# Substitutions in a minibinder against a bacterial DUF5615 protein

The starting design was a 69-residue minibinder, modelled against a bacterial DUF5615 domain-containing protein.

Target sequence: MKLLFDENLSPKLVAALADVFPDSAHVDRAGLGSANDGTVWEYAREHGFTLVSKDSDFHEKSFLHGYPPKVIWIKRGNCTNKQIEMILRNKAEHIQAMINDPDAAFLILL

Starting binder sequence: DEELEEELERLLRIVRRLIRRLMRLMRRRGMSFKIYVFFSDGDGYDEDDPPYPFNIEIYVRIRRRRRRR

The binder's second strand, from Asn55 to Ile62, ran alongside the target's C-terminal strand, with backbone hydrogen bonds extending from target Asp103 to Leu110. Its helix lay beside this pairing: binder Leu18 rested on target Trp73, Lys75 and Ile108, while binder Leu22, Leu25 and Met26 gathered around target Phe63.

All structures and binding effects here were predicted by evaluating computer-generated interfaces, and none was measured. Each trial altered the parent sequence, meaning the best design up to that point, and was compared with it. Substitutions always refer to the binder.

## Trial 1

With p.Met26Gln/p.Tyr59Phe, predicted binding was reduced, and the variant could not be placed reliably on the target. In the parent, helix residue Met26 lay against target Phe63. Strand residue Tyr59 contacted target Met98, Ala104 and Leu107 and hydrogen-bonded to target Asp101. Glutamine brought a polar amide to an aromatic contact, and phenylalanine lacks tyrosine's hydroxyl, so either could have been costly.

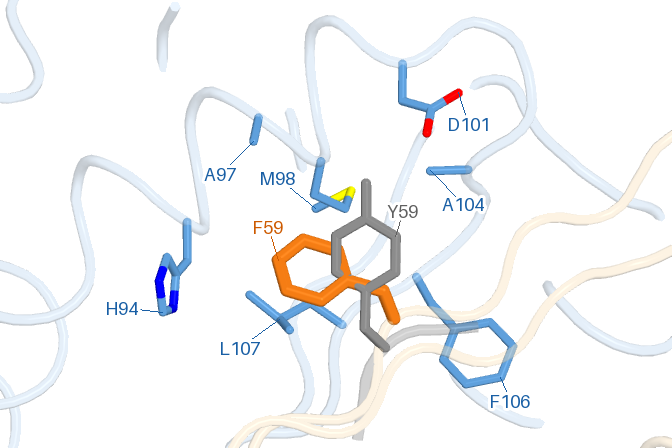
The p.Tyr59Phe site near target Met98, Asp101 and Leu107, with the old side chain gray, the new one orange and target residues blue. Throughout, dashed lines are the polar contacts of just the one model drawn; the text goes by what most predictions agree on, which may be fewer bonds.

## Trial 2

The pair p.Ile56Leu/p.Ile58Tyr underperformed in silico and gave no dependable pose. Both isoleucines had paired through their backbones and packed through their side chains, Ile56 with target Leu110 and Ile58 mainly with target Ile108. Isoleucine branches at its beta carbon, which favors strands. Leucine's lower strand preference or tyrosine's bulk may have disturbed the pairing.

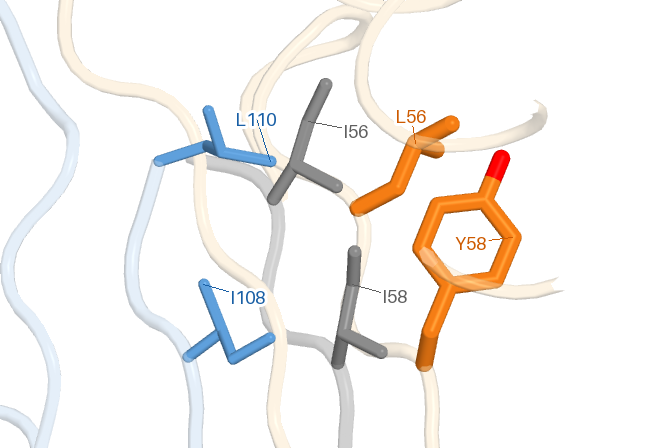
The p.Ile56Leu/p.Ile58Tyr variant laid onto the parent's pose, beside target Ile108 and Leu110.

## Trial 3

The modelled interaction got weaker with p.Met26Trp/p.Asp43Leu, leaving the binder's placement uncertain. A rigid indole may have fitted target Phe63 less easily than flexible methionine. Loop residue Asp43 had only grazed target Asn90, but leucine put a hydrophobic group beside that polar amide, so it could also have contributed.

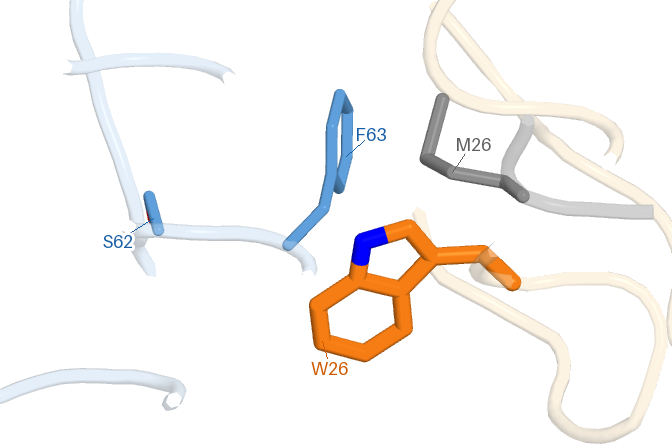
The p.Met26Trp site near target Ser62 and Phe63, with the variant laid onto the parent's pose.

## Trial 4

Substituting p.Asp43Ser/p.Tyr45Leu produced a poorer predicted binder, with no trustworthy model of the complex. Binder Tyr45 had reached from the loop to rest on target Met86. Leucine offers less surface than an aromatic ring, while serine shortened and neutralized the side chain near target Asn90. Either change might have loosened the loop.

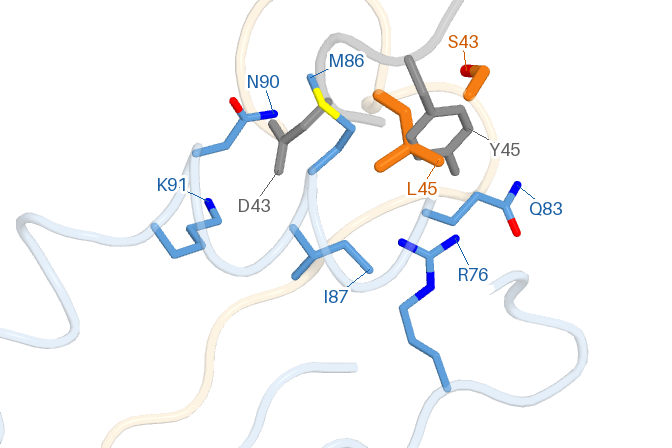
The p.Asp43Ser/p.Tyr45Leu sites with target Gln83, Met86, Asn90 and their neighbors.

## Trial 5

Predicted binding fell with p.Leu18Tyr/p.Arg61Glu, and no convincing pose emerged. Strand residue Arg61 had formed salt bridges with target Asp101 and Asp103, which glutamate would be expected to repel. Tyrosine might also have crowded the helix contact with target Trp73, Lys75 and Ile108. Neither explanation was tested alone.

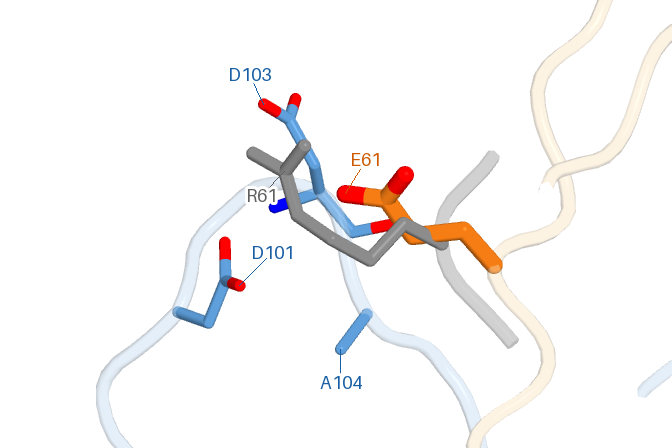
The p.Arg61Glu site beside target Asp101, Asp103 and Ala104.

## Trial 6

The variant p.Ile56Val/p.Tyr59Ala was a poorer predicted binder whose position remained unresolved. Valine kept the branching of Ile56 while trimming a carbon near target Leu110. Alanine removed both the ring that had met target Met98 and Leu107 and the hydroxyl suited to target Asp101, making it the likelier cause.

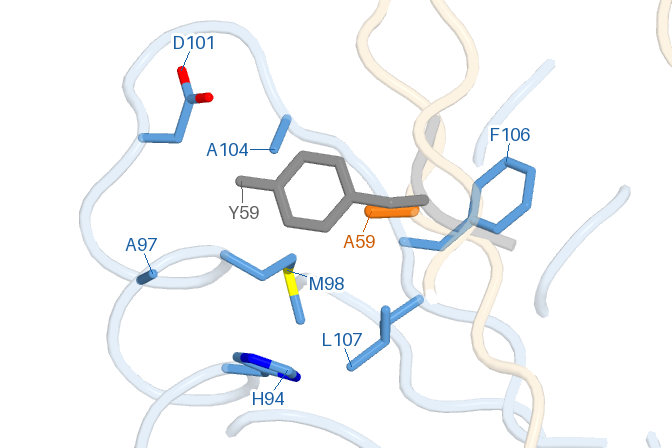
The p.Tyr59Ala site among target Met98, Asp101, Ala104 and Leu107.

## Trial 7

On its own, p.Val15Ala outperformed the starting design in silico and became the parent sequence. This helix position only brushed target Leu110, both before and after. Elsewhere, binder Asp43 gained a hydrogen bond to target Asn90 and binder Ile62 settled against target Phe63, while binder Ile58 lost its packing on target Leu110.

The local contact did not explain the gain. Alanine is smaller than valine and favors helices more, so it may have steadied the helix or let it seat differently.

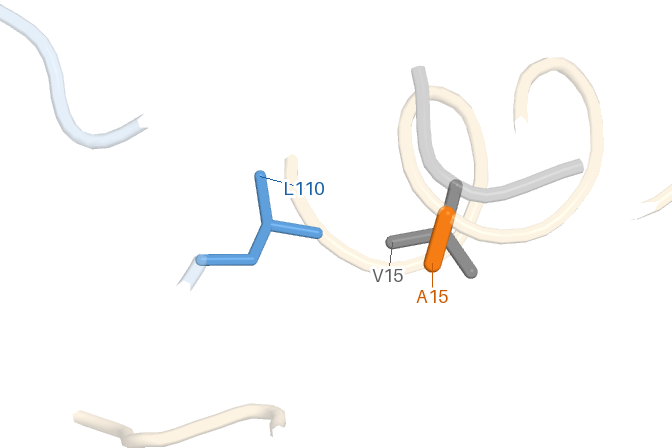
The p.Val15Ala site near target Leu110.

## Trial 8

Predicted binding was essentially unchanged by p.Leu25Arg/p.Ile56Val, which was not kept. Like leucine, Arg25 lay on target Phe63, and it added a salt bridge to target Glu60. Val56 preserved the backbone pairing and packing with target Leu110, and binder Asp43 gained a salt bridge to target Arg76. The extra charge pairs thus brought no clear net benefit.

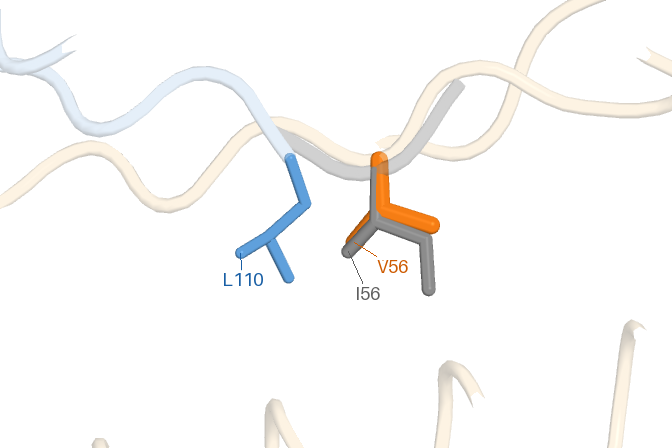
The p.Ile56Val site against target Leu110.

## Trial 9

With p.Ala15Tyr/p.Ile58Leu, the modelled interaction got much weaker and no reliable pose was found. Tyrosine put a large ring near target Leu110, where shrinking the side chain had helped. Leucine removed the beta branching of the strand residue paired with target Ile108. Crowding and a less stable strand were both plausible.

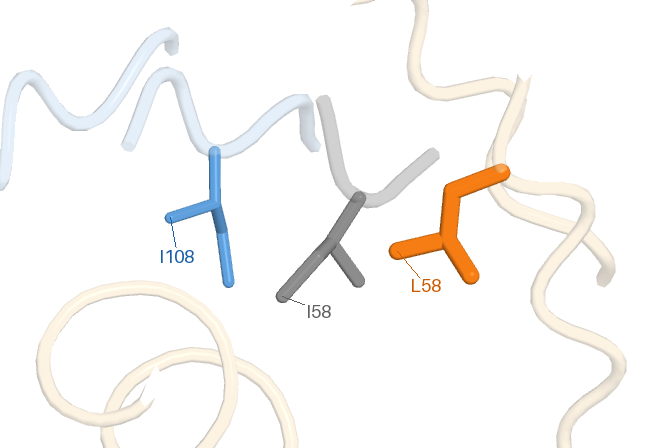
The p.Ile58Leu site beside target Ile108, with the variant laid onto the parent's pose.

## Trial 10

The combination p.Tyr52Gln/p.Glu57Pro underperformed by a wide margin in silico and could not be positioned with confidence. Loop residue Tyr52 had leaned on target Arg76. Strand residue Glu57 had packed against target Lys91 and Leu109, with a salt bridge to the lysine and a hydrogen bond to target His94. Proline lacks an amide hydrogen and restricts the backbone, so it probably distorted the strand, although losing the tyrosine ring may also have mattered.

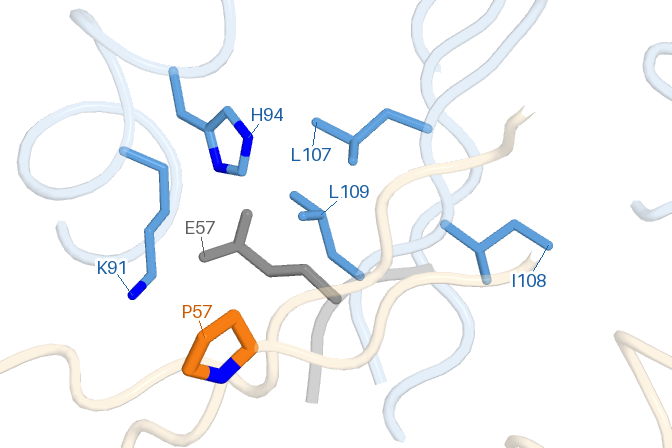
The p.Glu57Pro site near target Lys91, His94 and Leu109, with the variant laid onto the parent's pose.

## Trial 11

Predicted binding improved with p.Leu25Arg/p.Arg64Gln, and both substitutions entered the parent sequence. Arg25 kept the helix contact with target Phe63 while packing and forming a salt bridge with target Glu60. In the binder's tail, Arg64 had scarcely reached target Gly66, whereas Gln64 lay against target Tyr67 and hydrogen-bonded to its backbone. Binder Arg61 stopped packing on target Asp101.

Arg25 had brought no net gain in trial 8, which hinted that glutamine mattered, but Val56 could have masked a benefit there.

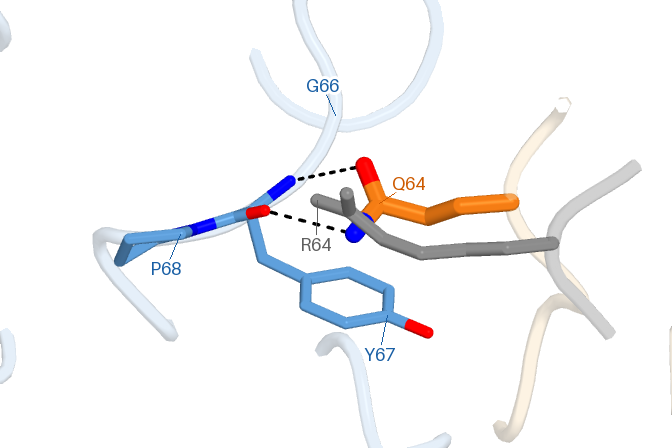
The p.Arg64Gln site beside target Gly66, Tyr67 and Pro68.

## Trial 12

A poorer predicted binder resulted from p.Asn55Glu/p.Ile58Phe. At the start of the pairing strand, Asn55 had hydrogen-bonded to target Arg76, and Glu55 formed salt bridges with both that residue and target Lys91. Phe58 kept the contacts with target Ile108 and also reached target Leu110.

Some other contacts appeared, but binder Ser40 lost its hydrogen bond to target Lys91, binder Tyr59 left target His94, and binder Ile62 left target Phe63. The local additions may have come at the expense of the wider fit.

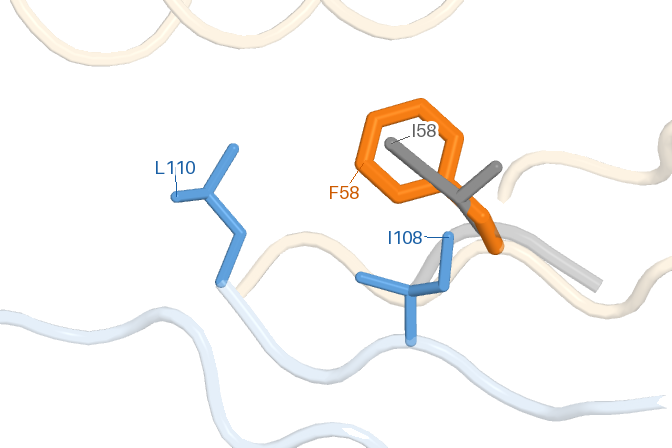
The p.Ile58Phe site against target Ile108 and Leu110.

## Trial 13

The modelled interaction got stronger with p.Phe39Val/p.Gly44Ser, and both were carried forward. Neither position, in the first strand and the following loop respectively, touched the target consistently before or after. Elsewhere, binder Asp49 packed on target Gln83, the backbone of binder Pro50 hydrogen-bonded to it, and binder Leu22 reached target His59. Some packing on target His94 and Leu109 was lost.

The effect was presumably indirect. Valine suits strands and serine is less flexible than glycine, so either might have helped arrange the loop.

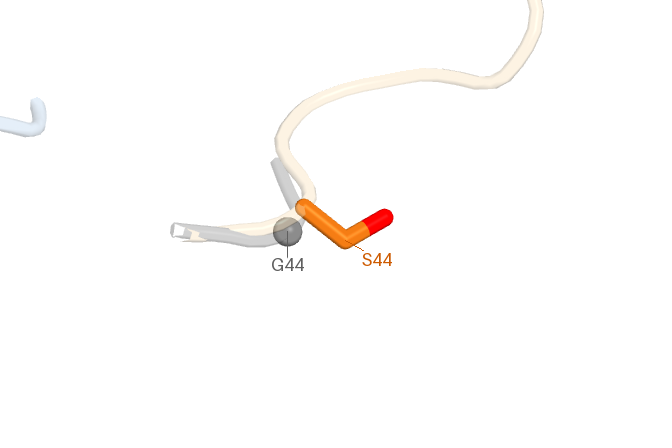
The p.Gly44Ser site, with no target residue close enough to be drawn.

## Trial 14

The variant p.Ser40Glu/p.Glu57Val performed about as well as the parent in silico and was set aside. Val57 gave up glutamate's polar bonds but packed on target Lys91, His94, Leu107 and Leu109. On the first strand, Glu40 replaced serine's hydrogen bond to target Lys91 with a salt bridge and also bonded to target His94, apparently taking over the role of Glu57. Binder Tyr59 gained contact with target Ala97, while binder Pro50 lost its bond to target Gln83.

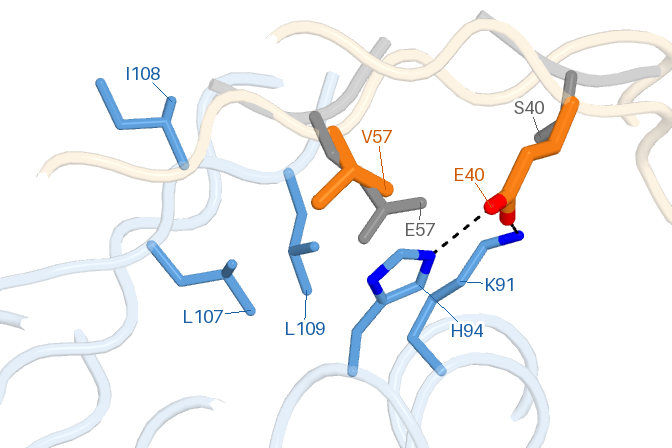
The p.Ser40Glu/p.Glu57Val sites near target Lys91, His94, Leu107 and Leu109.

## Trial 15

Predicted binding was sharply reduced by p.Pro53Glu/p.Ile56Val. Val56 maintained the contacts with target Leu110, and loop position 53 had no lasting target contact with either side chain. However, binder Tyr45, Asp49 and Pro50 all lost their contacts with target Gln83, despite some new packing elsewhere. Since valine had been tolerated in trial 8, the likelier explanation was that proline's rigidity had held the loop in shape.

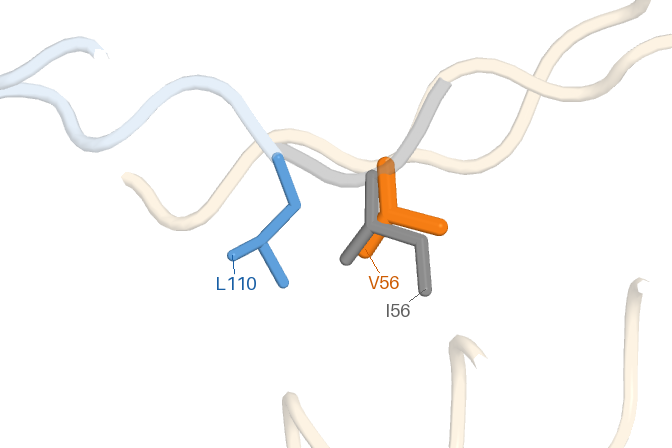
Close-up of p.Ile56Val with target Leu110.

## Trial 16

Combining p.Ile56Val/p.Glu57Val left predicted binding about the same, so the parent was retained. Val56 again paired with target Leu110. Val57 traded the polar bonds to target Lys91 and His94 for packing on target Leu107 and Leu109, while still touching the lysine. Binder Tyr59 gained hydrogen bonds to the backbone of target Ala97 and Met98, and binder Leu22 left target His59. The salt bridge from position 57 therefore seemed replaceable even without Glu40.

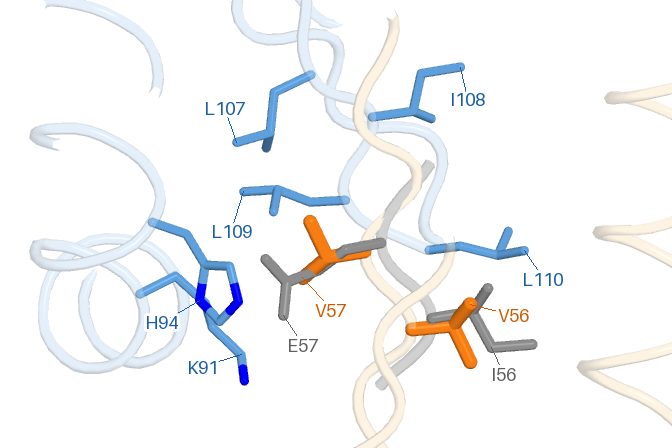
The p.Ile56Val/p.Glu57Val sites beside target Lys91, His94 and Leu107 through Leu110.

## The final design and what the target favored

The best design came from trial 13 and carried p.Val15Ala/p.Leu25Arg/p.Phe39Val/p.Gly44Ser/p.Arg64Gln. It was a far better predicted binder than the starting design, with a confidently modelled interface.

Final binder sequence: DEELEEELERLLRIARRLIRRLMRRMRRRGMSFKIYVFVSDGDSYDEDDPPYPFNIEIYVRIRQRRRRR

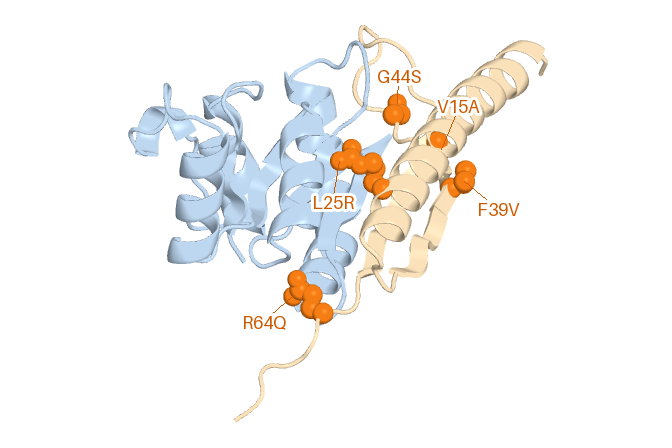
The whole final complex, with the target pale blue, the binder pale orange and side chains that differ from the start as orange spheres.

The predictions favored a binder strand paired with target Ala105 through Leu110, with beta-branched hydrophobic residues at binder positions 56 and 58. Position 56 accepted isoleucine or valine, and position 57 glutamate or valine. Further along, the preferred designs kept binder Tyr59 for packing and hydrogen bonding, and binder Arg61 opposite target Asp101 and Asp103. Binder Gln64 added an amide contact at target Tyr67.

On the binder's helix, the models favored small alanine at position 15 and aliphatic side chains at 18, 22 and 26, facing target Trp73, Phe106 and Phe63. Binder Arg25 suited the boundary between target Phe63 and Glu60. The favored loop kept Asp43, Tyr45 and Pro53 and lay against target Gln83, Met86 and Asn90.

The predictions argued against proline in the pairing strand, bulky rings at binder positions 15, 18, 26 and 58, an acid at 61, and loss of Tyr59 or Pro53. These cautions came from paired substitutions, so individual blame remained an inference. Extra salt bridges did not reliably improve predicted binding, whereas some changes with little or no target contact did.